# Mutating a minibinder against an EthD domain-containing protein

The target is an EthD domain-containing protein from Herpotrichiellaceae.

Target sequence: MAEASNQADGVSPRNPSHPVTMLAFVTRSEHLSVEEFQKHWVENHGPLVGKFLSSMGVLSYRQFHIDQRNNPLGYDGIVQLEIPSLETWGKISSDKYYQEVIVPDEQKFFQSAKMVILTGQNYSVVEGGQYVLNK

Starting binder sequence: GYVKLDDFLRQFIPLLEDDLGPDDIAELKRFLKELDDKKQGKITQKDMLIAFSAKFKEILKASRARNQ

Co-folded model of the target and the binder:
């Protein structure tokens, strides 16, 4: 039985040919300025997590630093994580490095209680200036 | 903010239906229901996702042991 989604019916998160994207909307800790939050995230947290995430099979990790000059929703950033499946997240979140190194560092600069997580799938249409959608 | 169990299940359970059979999915749902009840509905989405992922890993390990 074919369970694959098609383009006419929209994107299905159960399509095994597409990785899962997690978007986590984050709010900075109340004691930090925007500049302090951005600096910690890029210069401390990024290097702290990058090689670990790569070794665990994460396909992409990006930090979207929201321009505070136009920020009607009140978030300070978006974590963009692309993984082959939720099994990858299960491996990450149960690992001692995540629990003992990453989580304590997260607590230094964003408010976990205010985090909102969405899941979905990305479809690339233009990459590097090139039309890449399958036709 | 706190996440509603039904909203969490609607978001995450479909992502696992190709990996787990119905009995394993039912076990996972029972685990989350019990957790949500214990917390009196006062659990963040991140905390529920962490607990969900740990239980999912446990169930996958058991499933793989049954197959070999």
């Amino acid at each position: 039985m074919a369970e694959a989604s098609n383009q006419a019916d929209g994107v299905s998160p159960r399509n095994p040919s597409h990785p899962v994207t997690m978007l986590a909307f984050v709010t900075r800790s109340e004691h930090l300025s925007v500049e302090e939050f951005q600096k910690h995230w890029v210069e401390n947290h990024g290097p702290l997590v990058g090689k670990f995430l790569s070794s665990m099979g994460v396909l992409s990790y990006r930090q979207f630093h929201i321009d505070q000059r136009n920020n009607p929703l009140g978030y300070d950033g978006i974590v963009q994580l692309e993984i082959p499946s939720l099994e990858t997240w299960g491996k990450i979140s149960s690992d001692k490095y995540y629990q003992e190194v990453i989580v304590p560092d997260e607590q230094k600069f964003f408010q976990s209680a205010k985090m909102v997580i969405l899941t979905g799938q990305n479809y690339s249409v233009v990459e590097g200036g090139q039309y890449v959608l399958n036709k | 903010g706190y996440v509603k169990l039904d909203d969490f299940l609607r978001q995450f359970i479909p992502l696992l239906e190709d990996d787990l059979g119905p009995d394993d999915i039912a076990e996972l749902k029972r685990f989350l229901k019990e957790l949500d009840d214990k917390k009196q509905g006062k659990i963040t989405q991140k905390d529920m996702l962490i607990a969900f992922s740990a239980k999912f890993k446990e169930i996958l390990k058991a499933s793989r042991a049954r197959n070999q």

Every structure and every effect on binding described here comes from computational prediction, and none has been measured.

## 1. K46L

Does K46L weaken binding relative to the starting sequence, our first working design? No, predicted binding looks unaffected. In binder helix 3, K46 forms a salt bridge with target E106 and lies against M115. Leucine gives up the charge but touches target M115 and I117, so nonpolar contact may offset the loss. The working design keeps K46.

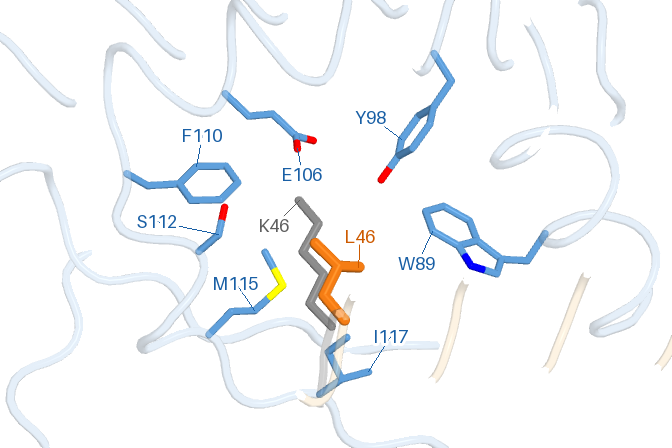
K46L near target E106, M115 and I117, with the old side chain gray, the new one orange and target residues blue. Only one of the repeated predictions is pictured each time, with dashes for its possible hydrogen bonds; the text counts only contacts that most of the models share.

## 2. R64I

How would R64I change the interaction with the target? It is predicted to weaken it. R64, late in binder helix 3, forms a salt bridge with target E87, which isoleucine cannot do. That loss is a plausible cause, although the variant cannot be placed reliably on the target. R64 stays.

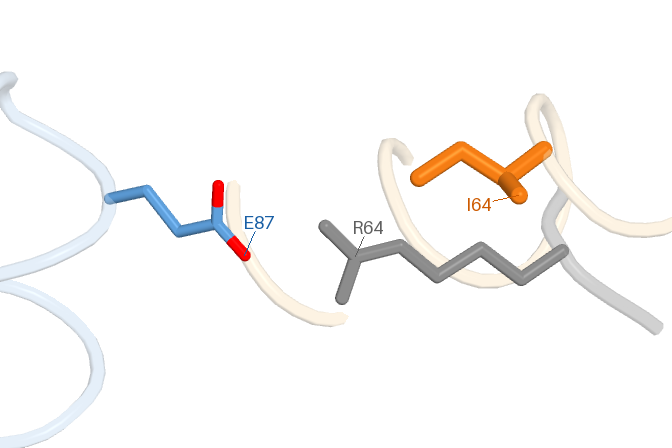
R64I beside target E87.

## 3. F52L

Is the F52L variant a poorer binder than the working design? No, it is predicted to be equivalent. F52 in binder helix 3 only grazes target L86, and leucine makes no consistent target contact, so there seems little to lose at the interface. F52 is retained.

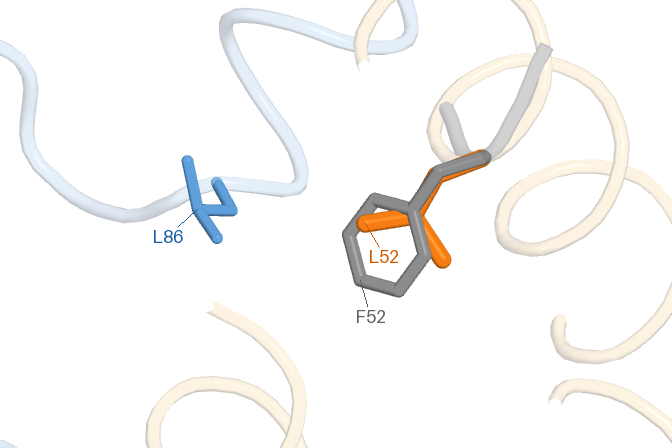
F52L beside target L86.

## 4. F52K

What's the likely effect of F52K? A loss in predicted binding. The model finds no dependable arrangement for this complex, and losing a faint contact with target L86 hardly explains that. Since leucine is tolerated, the binder may need a hydrophobic residue here to support its own fold. The mutation is dropped.

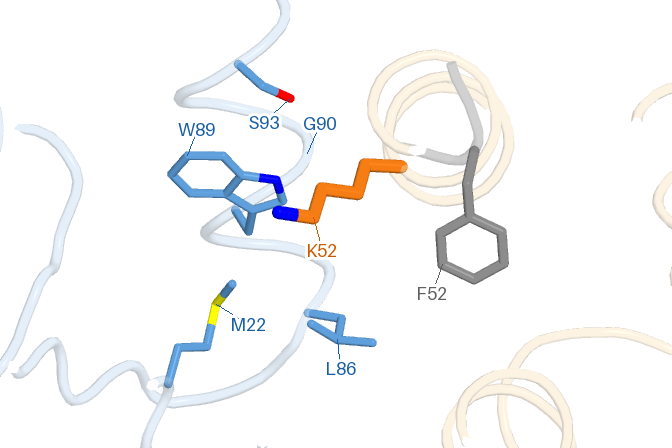
F52K laid onto the earlier design's pose, near target M22, L86 and W89.

## 5. S53M

Relative to the working design, is the S53M variant a tighter or a looser binder? Neither; computed affinity is about the same. S53 in binder helix 3 hydrogen-bonds to target W89, whereas methionine rests against target L86 and G90. Binder K46 gains a hydrogen bond to target Y98, but binder F56 and L60 lose their packing against target L86 and E87, respectively. These changes may cancel, and serine stays.

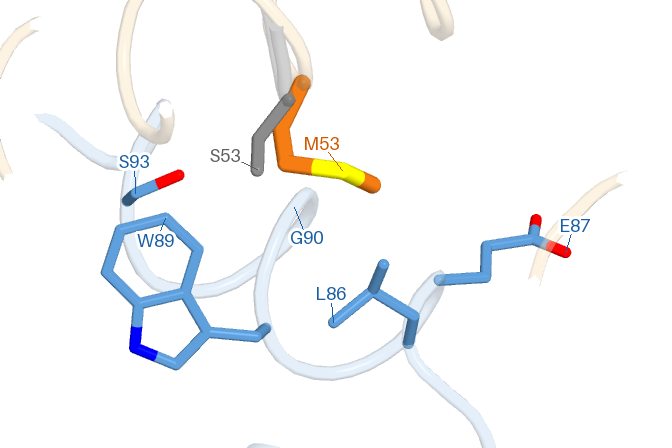
S53M among target L86, W89 and G90.

## 6. K57Y

What outcome would you predict for K57Y on complex formation? It is predicted to be strongly favored. K57 in binder helix 3 hydrogen-bonds to target S94, while tyrosine lies across target E87, G90 and K91. Glycine leaves an open patch on a helix surface, and covering it with a broad aromatic ring probably outweighs the lost bond. K57Y enters the working design.

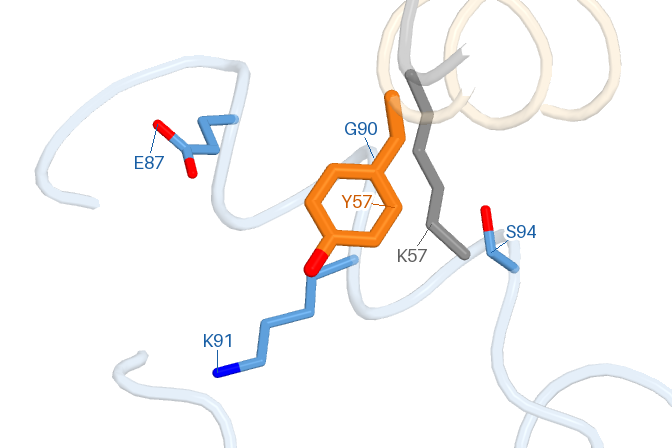
K57Y with target E87, G90, K91 and S94.

## 7. S53G

Does S53G weaken binding? No, it greatly strengthens predicted binding. In the working design, S53 now sits against target W89; glycine only brushes target W89, G90, S93 and S94. New hydrogen bonds appear nearby: backbone-mediated ones from binder L49 to target W89 and from binder A54 to target S93, and another from binder K46 to target Y98. Removing the side chain seems to let the helices settle closer than serine or methionine allows. S53G is carried forward.

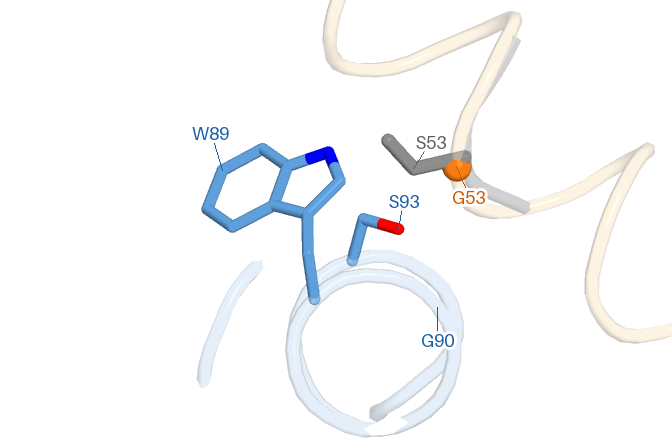
S53G facing target W89, G90 and S93.

## 8. D18E

How would D18E change the interaction? It likely wouldn't change predicted binding. D18 in binder helix 1 just reaches target P16. The longer glutamate keeps the charge and makes fuller contact with that loop residue, apparently to little benefit. D18 remains.

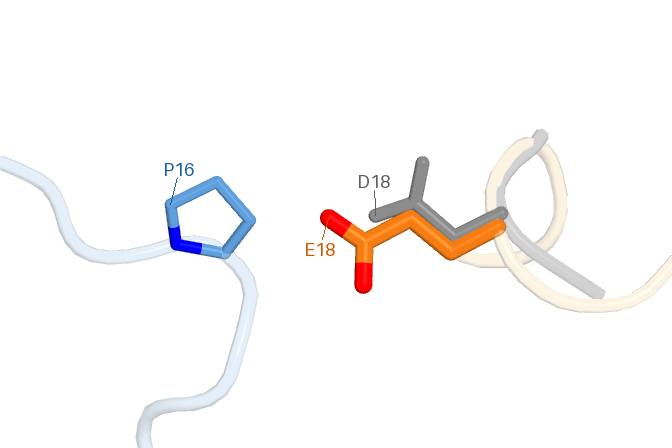
D18E beside target P16.

## 9. G53D

Is the G53D variant a poorer binder than the working design? Yes, it is predicted to be far poorer. Glycine fits close to target W89, G90 and S93, while the aspartate variant has no trustworthy placement. A carboxylate here would probably crowd the helices and be costly to strip of water. G53 is kept.

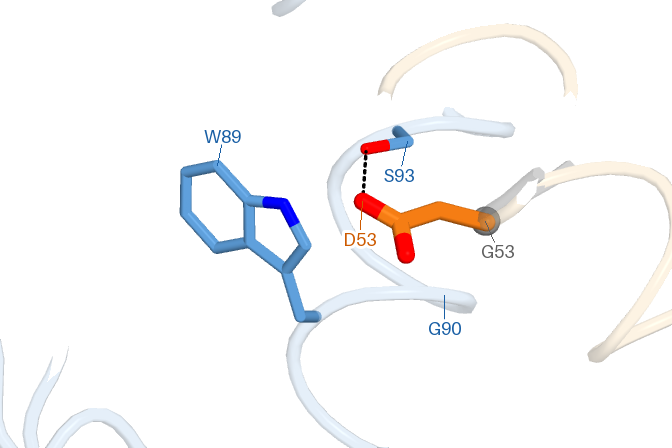
G53D with target W89, G90 and S93.

## 10. A54L

What's the likely effect of A54L? No real change in binding is expected. A54 in binder helix 3 has a backbone hydrogen bond to target S93; leucine instead leans on target S93 and S94. Binder Q11 gains contact with target T119, while binder Y57 loses contact with target E87. The trade appears even, and A54 stays.

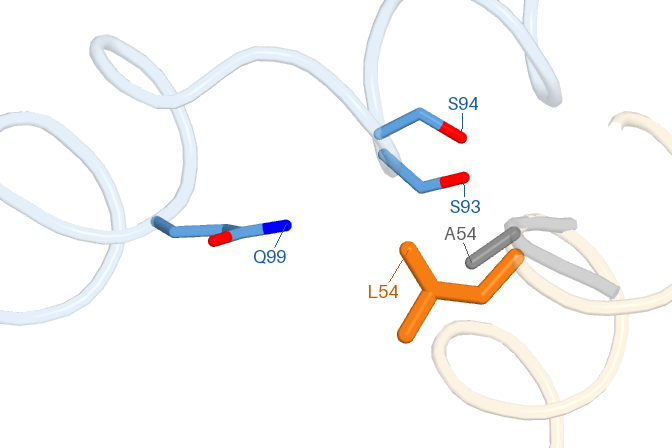
A54L near target S93, S94 and Q99.

## 11. L16A

Relative to the working design, is the L16A variant a tighter or a looser binder? Tighter, by prediction. L16 in binder helix 1 presses against target L86, which alanine scarcely reaches. However, binder L15 gains packing with target V20, and binder D18 forms a salt bridge with target R14. The smaller side chain may let helix 1 seat its other residues better. L16A joins the working design.

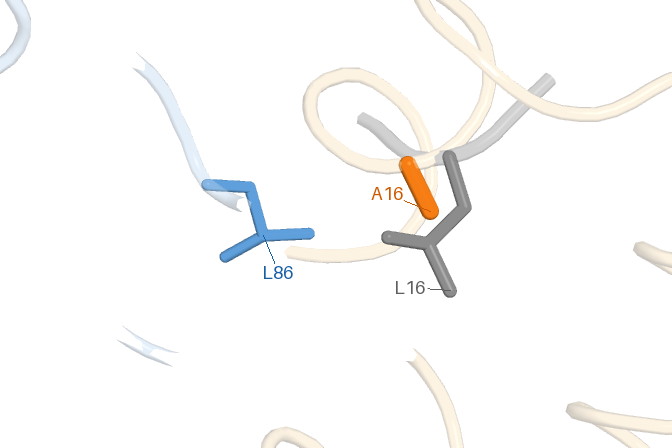
L16A beside target L86.

## 12. F12W

What do you predict F12W does to complex formation? It is predicted to leave it unaffected. F12 in binder helix 1 contacts T119 on a target strand, and tryptophan also reaches target M22 and L86. The contacts do not explain why the wider coverage brings no gain. F12 is retained.

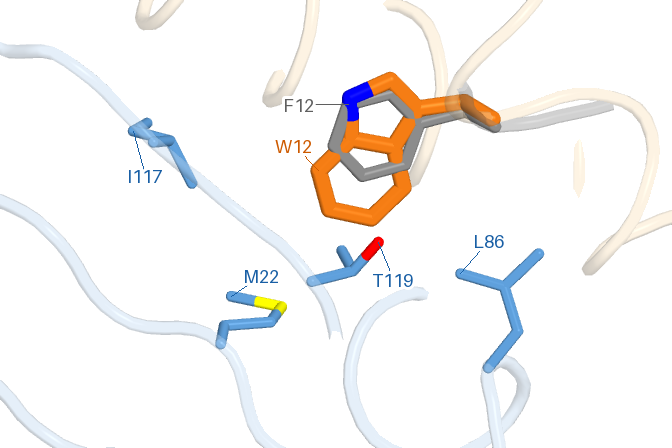
F12W among target M22, L86, I117 and T119.

## 13. G53K

Does G53K weaken binding? Yes, predicted binding falls sharply. Glycine's close approach to target W89 and G90 gives way to a complex too uncertain to interpret. Since both lysine and aspartate fare badly, lack of room is a likelier cause than the sign of the charge. Glycine stays.

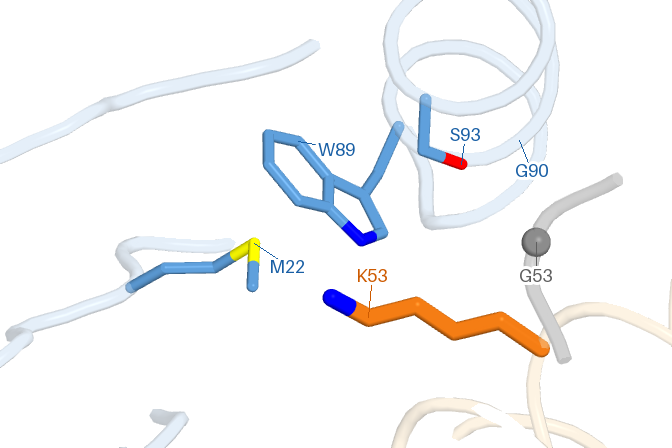
G53K with target M22, W89, G90 and S93.

## 14. A54S

How would A54S change the interaction? Modelled binding would stay about the same. Both alanine and serine make the backbone hydrogen bond to target S93. Together with the leucine result, this suggests that binder position 54 is much more permissive than position 53. The working design is unchanged.

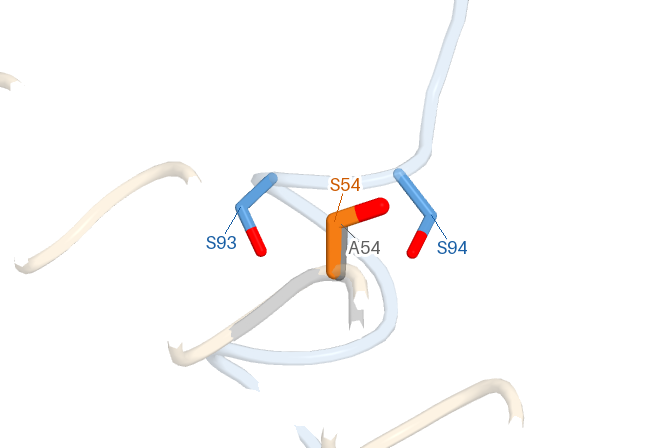
A54S beside target S93 and S94.

## 15. G53Q

Is the G53Q variant a poorer binder than the working design? Yes, a much poorer one in the prediction. Glutamine packs against target W89, which glycine only skims. Yet binder L49 loses its packing and backbone hydrogen bond with that tryptophan, and binder K46 loses contact with target I117. Even an uncharged side chain appears to wedge the surfaces apart, so G53 remains.

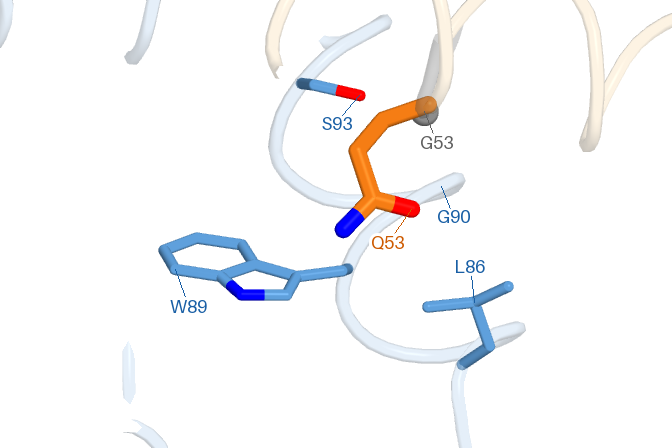
G53Q among target L86, W89, G90 and S93.

## 16. T44S

What's the likely effect of T44S? Likely no real change in computed binding. T44, in the binder loop before helix 3, rests on target A113. Serine lacks its methyl group and only lightly touches target S112 and A113, suggesting that this packing contributes little. T44 is kept.

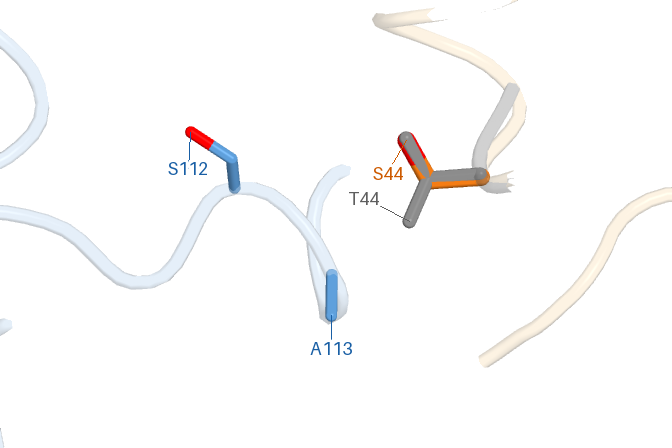
T44S beside target S112 and A113.

## 17. Q11Y

Relative to the working design, is the Q11Y variant a tighter or a looser binder? Neither; predicted affinity roughly matches. Q11 in binder helix 1 hydrogen-bonds to the backbone of target I117. Tyrosine finds no lasting partner, and binder L15 loses its packing with target V20 and L86. Why these losses cost so little is unclear from the contacts. Q11 stays.

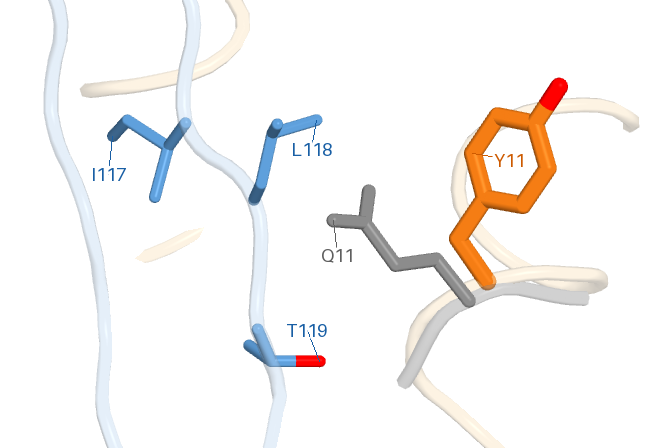
Q11Y near target I117, L118 and T119.

## 18. G1S

What outcome would you predict for G1S on complex formation? It is predicted to be unaffected. The binder's first residue hydrogen-bonds to target A113 backbone to backbone, which serine does just as glycine does. The mutation is not adopted.

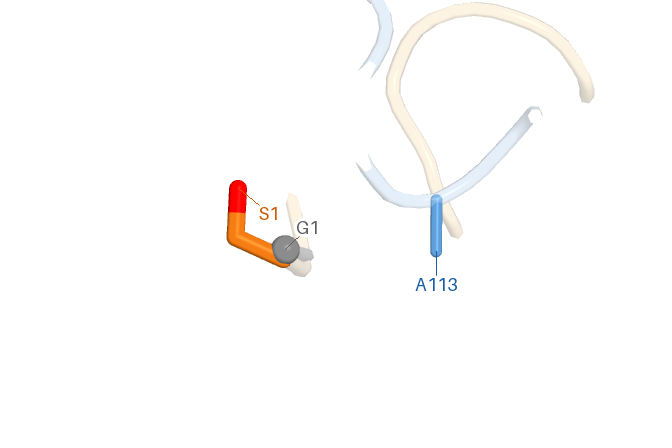
G1S beside target A113.

## 19. L49F

Does L49F weaken binding? No, modelled binding looks unchanged. L49 in binder helix 3 nestles against target W89 and I117, with a backbone hydrogen bond to the tryptophan. Phenylalanine preserves these and adds target M22. Binder F12 gains contact with target I117, while binder K46 loses it and binder L15 leaves target R14. The changes seem to balance, and L49 stays.

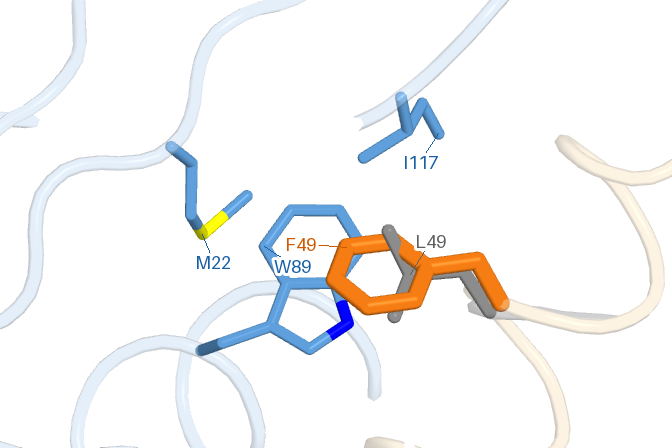
L49F among target M22, W89 and I117.

## What the target wants from a binder

The best design overall is L16A+S53G+K57Y, predicted to bind far better than the start, with a confidently modelled interface.

Final binder sequence: GYVKLDDFLRQFIPLAEDDLGPDDIAELKRFLKELDDKKQGKITQKDMLIAFGAKFYEILKASRARNQ

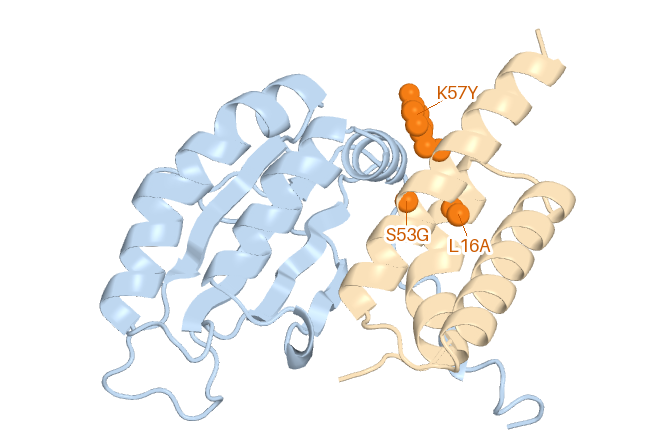
The final complex, with the target pale blue, the binder pale orange and the side chains of L16A+S53G+K57Y as orange spheres.

The predictions favor a close fit between binder helix 3 and the target helix bearing W89, G90 and S93. The largest gains come from glycine at binder position 53 and tyrosine at 57, whose ring covers target G90. Alanine is preferred to leucine at binder position 16, apparently helping L15 and D18 engage target V20 and R14.

Around this core, the predictions favor keeping binder R64 opposite target E87 and a hydrophobic residue at binder position 52. Binder position 49 accepts leucine or phenylalanine against target W89 and I117, and binder position 12 accepts phenylalanine or tryptophan against target T119. The mutations tried at binder positions 1, 11, 18, 44, 46 and 54 make little predicted difference.

In the binder, the predictions argue against lysine at 52, isoleucine at 64 and, above all, a side chain at 53, where a direct contact can come at the expense of neighboring ones.